Q: How does a small helical binder grip a surface that mixes acidic side chains with nonpolar patches? That is the problem posed by this site on the SAV-6107-like HEPN domain-containing protein from Rarobacter faecitabidus.

Target: MVELTQAEGAARVRPMRHVPVRRPGFDLVRRAEDELTAARSAEDAESAYIYGHLAALRYAAAVLAALGPALRRSRSKSVWVQLADRAPQFAHWAAIFEESSRTRSALEAGLAVDLSGDQVSRCLRNADEFGAEVTTFVDVLSHSGEASVPHWSRERFAS

Starting 64-residue minibinder: MTVEEKIDKGIGIFSKYAILLNERIEELKEEGESEALIERYEKVARRHEESAKRWLDLKYKMLQ

A: It has to cover the nonpolar groups while leaving the carboxylates access to water or polar partners. All structures and binding effects discussed here are computed, not measured. Each design is compared with the reference, the best design so far.

Q: Binder Arg47, on helix 2, forms a salt bridge with target Glu133. What does R47Q do?

A: Predicted affinity falls. Gln47 only grazes target Glu129 and Glu133, and the binder shifts, gaining a contact with target Trp152 but losing those with Pro88 and Ser144. A neutral amide probably cannot substitute for the charge pair.

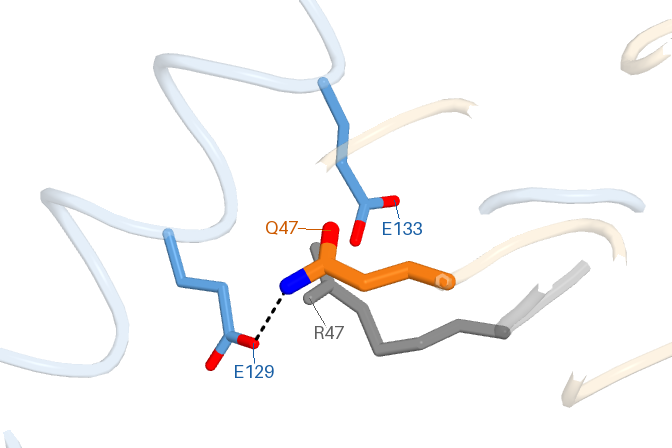
R47Q beside target Glu129 and Glu133, with the old side chain gray, the new one orange and target residues blue. Only one of the repeated predictions is pictured each time, with dashes for its possible hydrogen bonds; the text counts only contacts that most of the models share.

Q: Binder Lys16, on helix 1, has no consistent target contact. How does K16W fare?

A: It scores level with the reference. Trp16 rests against target Ser148 and Pro150 and hydrogen-bonds to the Ser148 backbone. However, binder Phe14 and Trp55 leave target Pro88, so gains and losses may cancel.

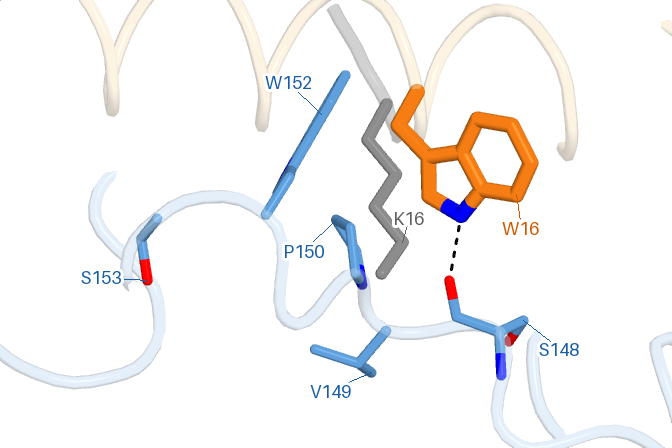
K16W with target Ser148, Pro150 and Trp152.

Q: And E27F, where the binder's helix 1 glutamate just brushes target His143?

A: Predicted affinity is essentially unchanged. The binder moves, and the new ring finds no lasting partner.

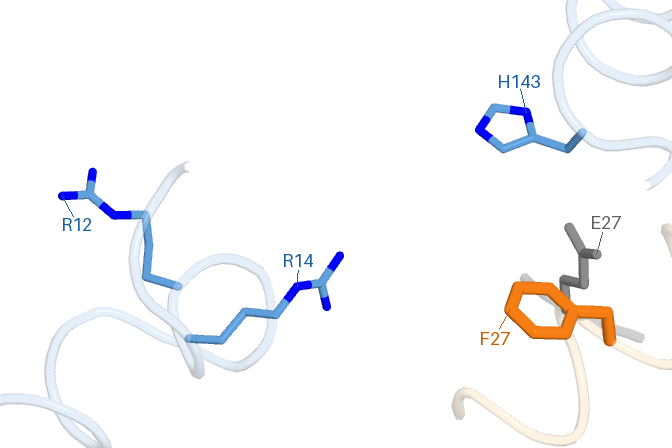
E27F with target Arg12, Arg14 and His143.

Q: Binder Tyr41, on helix 2, lies against target Thr136 and Asp139 and hydrogen-bonds to the latter. What about Y41N?

A: The calculation strongly disfavors it and cannot place the binder reliably. Asparagine is probably too short to supply either the ring's packing or the hydroxyl's hydrogen bond.

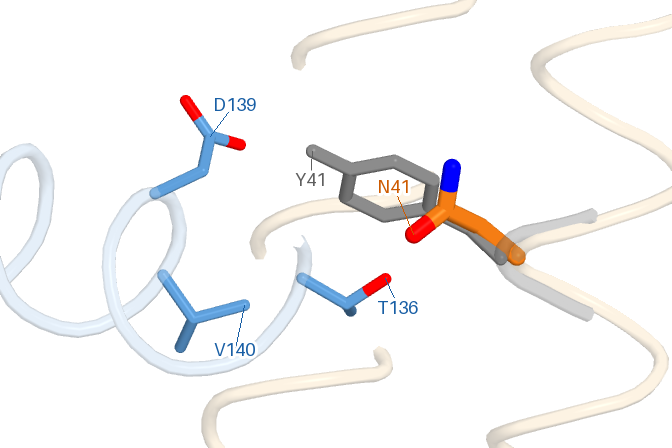
Y41N laid onto the earlier pose, with target Thr136, Asp139 and Val140.

Q: On binder helix 1, Lys9 grazes target Asp85. What follows from K9N?

A: The design scores about the same. The binder repositions: Asn9 meets target Phe157, Tyr17 hydrogen-bonds to target Thr136, and helix 2 reaches target Ala132. Contacts with target Pro88 and Ser144 disappear, suggesting an even trade.

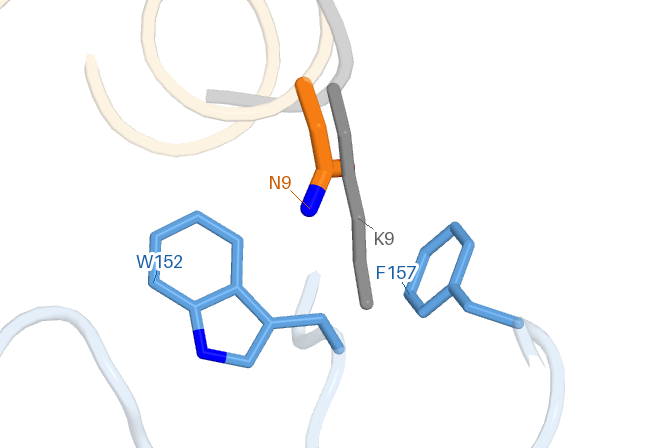
K9N with target Trp152 and Phe157, the old binder laid onto the new pose.

Q: Binder Leu21, also on helix 1, sits against target Val140. How does L21F compare?

A: It is a much poorer predicted binder, with no dependable binding mode. Both side chains are nonpolar, so the likely problem is fitting a larger, rigid ring into leucine's space.

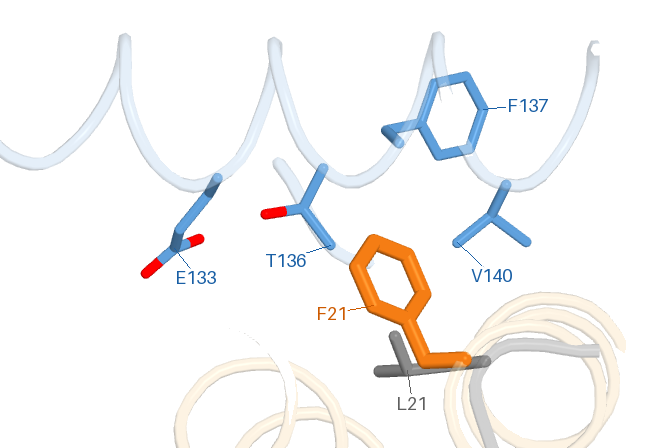
L21F laid onto the earlier pose, with target Thr136, Phe137 and Val140.

Q: Binder Glu31, on helix 1, makes no regular contact with the target. What happens with E31Q?

A: Predicted affinity rises, and this becomes the reference. The binder's placement changes, but Gln31 has no regular partner either, so contacts do not explain the gain. Removing negative charge may help against an acidic site.

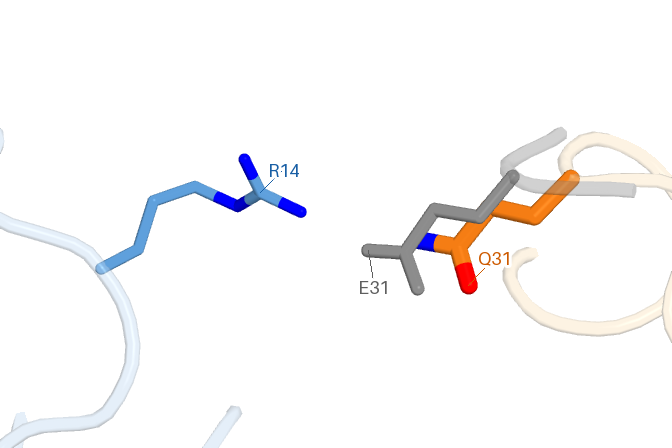
E31Q with target Arg14.

Q: Binder Asp8, on helix 1, likewise lacks a stable target contact. What about D8E?

A: This replacement is expected to enhance affinity, and the reference now carries both E31Q and D8E. The binder settles differently, though Glu8 gains no contact. Glutamate suits helices better than aspartate does, so the benefit may come through the fold.

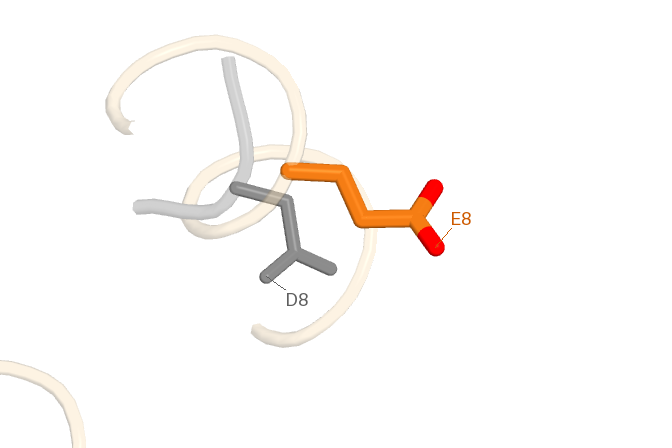
D8E with the old binder laid onto the new pose and no target residue near enough to draw.

Q: In this reference, binder Arg47 forms salt bridges with both target Glu129 and Glu133. What does R47E do?

A: It scores far below the reference, and no trustworthy complex emerges. A carboxylate facing two others presumably turns attraction into repulsion.

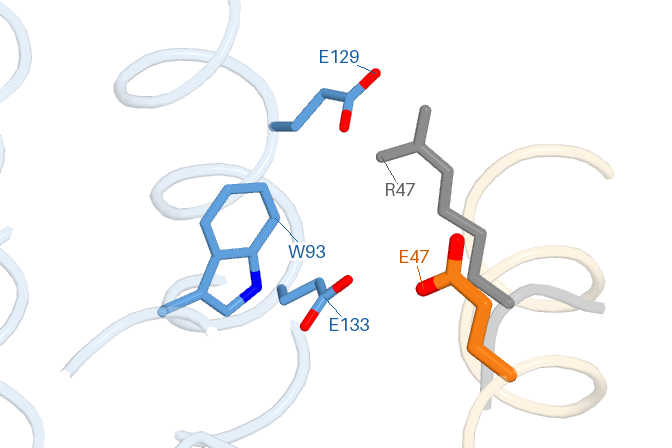
R47E with target Trp93, Glu129 and Glu133.

Q: Binder Gln31 still has no consistent partner. What if Q31E restores the glutamate?

A: Predicted affinity falls sharply, so glutamine stays. Glu31 makes no stable contact either. Both directions of the swap favor the neutral residue, which fits an indirect charge effect without proving one.

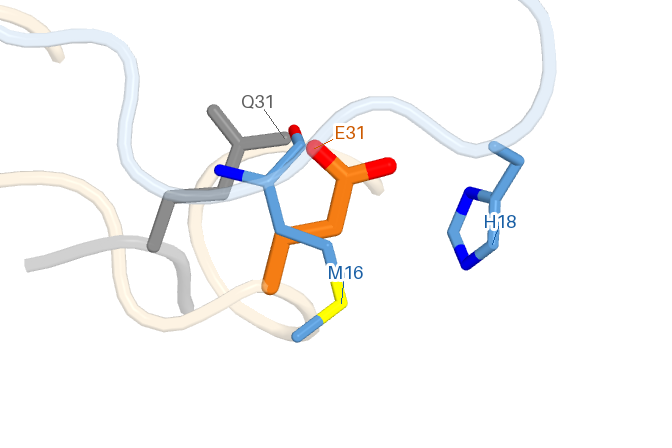
Q31E with target Met16 and His18.

Q: Binder Lys16 now lies against target Trp152. How does K16N fare?

A: It is strongly disfavored by the calculation. Asn16 hardly reaches Trp152, and although binder Arg40 meets target Ala132, binder Phe14, Leu20 and Val44 each lose a contact. Since tryptophan was tolerated in the starting design, reach may matter more here than charge.

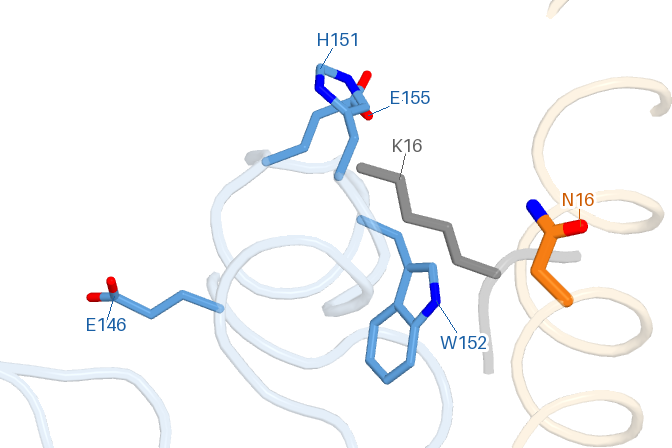
K16N with target Glu146, His151, Trp152 and Glu155.

Q: Binder Gly12, within helix 1, has no persistent target contact. What about G12A?

A: The design is a poorer predicted binder. Ala12 adds no contact, and alanine usually stabilizes helices, so the reason is unclear.

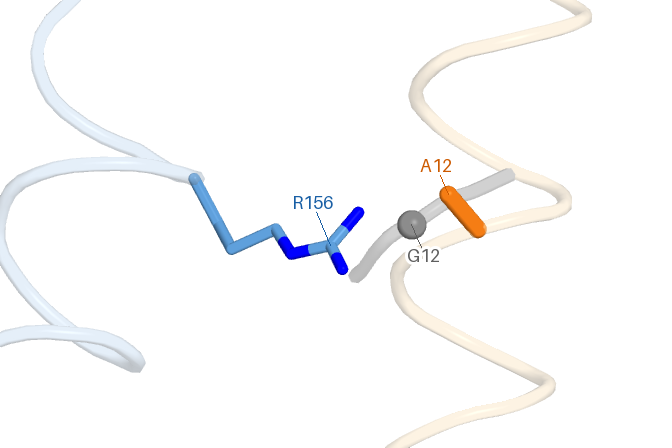
G12A with target Arg156.

Q: Binder Lys9 now lightly touches target Glu155 and Ser159. What does K9R change?

A: It is expected to reduce affinity. The binder shifts, and Arg9 merely brushes target Asp85. With charge retained here and asparagine tolerated earlier, arginine's bulk may be the issue, though such faint contacts settle little.

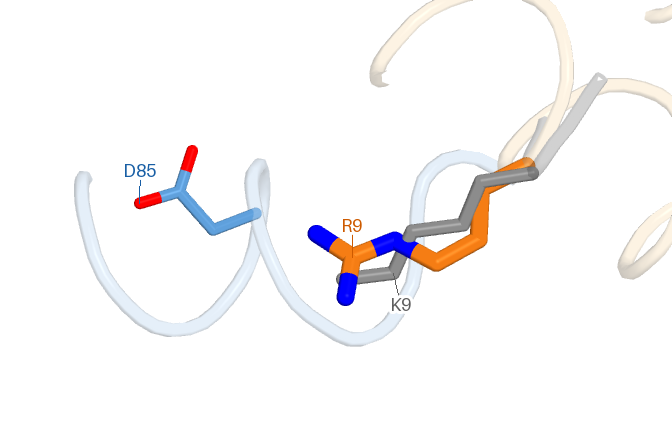
K9R with target Asp85, the old binder laid onto the new pose.

Q: Binder Arg24, on helix 1, forms a salt bridge with target Asp139 and leans on Val140 and His143. And R24D?

A: Predicted affinity falls steeply, and the binder's position becomes uncertain. Aspartate likely repels Asp139 while also being too short to cover the neighboring residues.

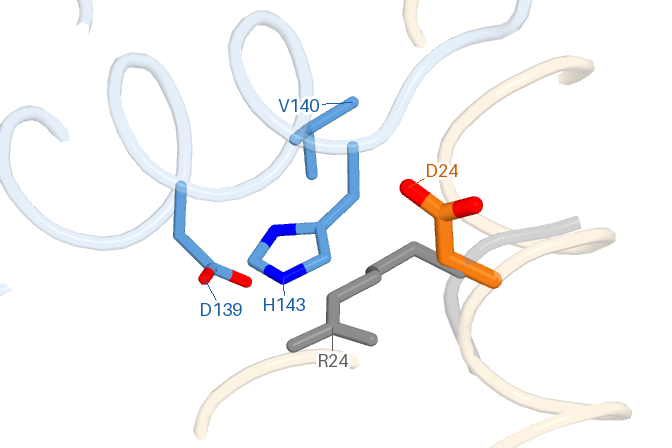
R24D laid onto the earlier pose, with target Asp139, Val140 and His143.

Q: Binder Val44, on helix 2, contacts target Thr136. How does V44L compare?

A: It scores far lower, with no convincing bound arrangement. The longer leucine may hold the binder's helix away from the target's.

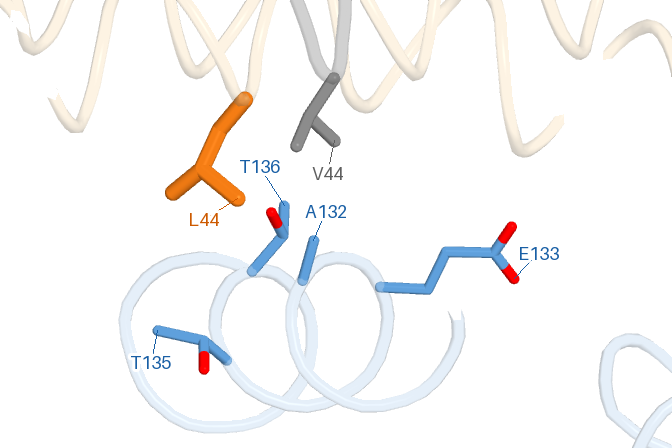
V44L with target Ala132, Glu133, Thr135 and Thr136.

Q: Binder Glu27 still only skims target His143. What happens with E27L?

A: The calculation disfavors it by a wide margin. Leu27 finds no regular partner, and binder Phe14 loses target Pro88. Phenylalanine was tolerated here in the starting design, so neither lost charge nor added hydrophobicity readily explains this.

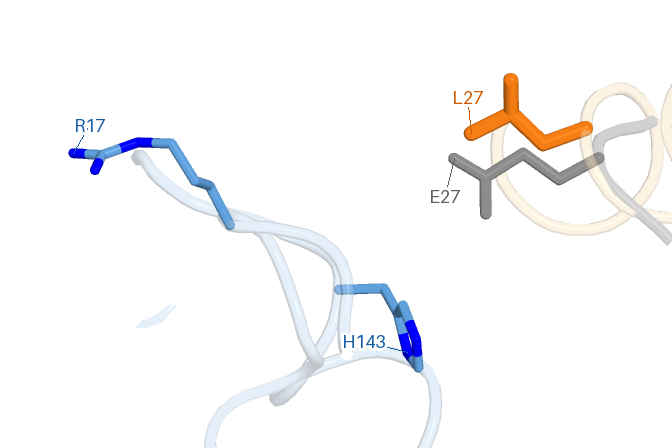
E27L with target Arg17 and His143.

Q: What about R47M, replacing the binder arginine that pairs with target Glu129 and Glu133?

A: A large loss of affinity is predicted. Met47 lies against Glu133, but the displaced binder loses contacts with target Pro88 and Thr136. Length without charge appears insufficient.

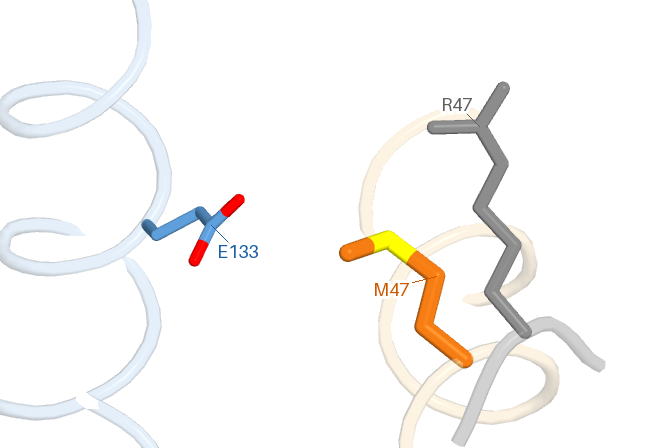
R47M with target Glu133, the old binder laid onto the new pose.

Q: And R47Y, putting a phenol in place of that same doubly paired arginine?

A: This is a far poorer predicted binder. Tyr47 instead contacts and hydrogen-bonds to target His92. As the binder moves, its Val44 leaves target Thr136 and its Trp55 leaves target Pro88. One neutral hydrogen bond probably cannot repay two salt bridges.

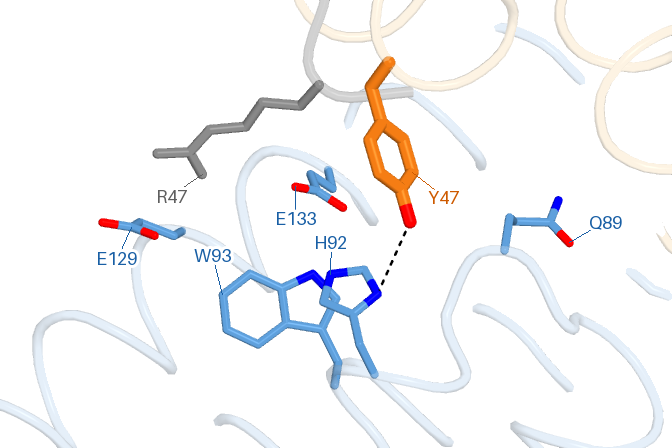
R47Y with target Gln89, His92, Trp93, Glu129 and Glu133.

Q: Which design is best overall?

A: The one carrying D8E and E31Q. It scores far above the start and has a confidently modelled interface, although neither replacement makes a steady contact itself.

Final design: MTVEEKIEKGIGIFSKYAILLNERIEELKEQGESEALIERYEKVARRHEESAKRWLDLKYKMLQ

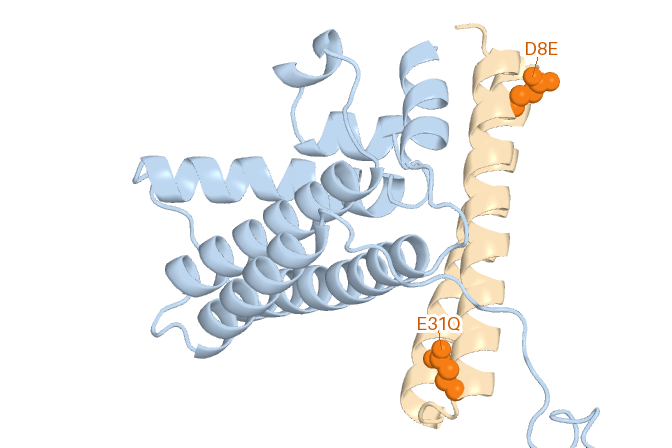
The final complex, with the target pale blue, the binder pale orange and side chains that differ from the start as orange spheres.

Q: What does this target want from a binder?

A: The predictions favor long, positive side chains facing its carboxylates: binder Arg24 at target Asp139, and Arg47 at Glu129 and Glu133. They also favor binder Tyr41 for its ring and hydroxyl, compact Val44 against target Thr136, leucine over phenylalanine at 21, and enough length at 16 to reach target Trp152.

The modelled interface also uses binder Ile13, Phe14 and Trp55 around target Pro88, Tyr17 on Phe137 and Val140, Leu20 on Ser144, and His48 on Gln89, though none of these binder positions is varied here.

Away from direct contacts, the calculation prefers binder Glu8, Gly12 and Gln31. It argues against acids at 24, 31 or 47, neutral substitutes for Arg47, extra bulk at 21 or 44, arginine at 9 and leucine at 27.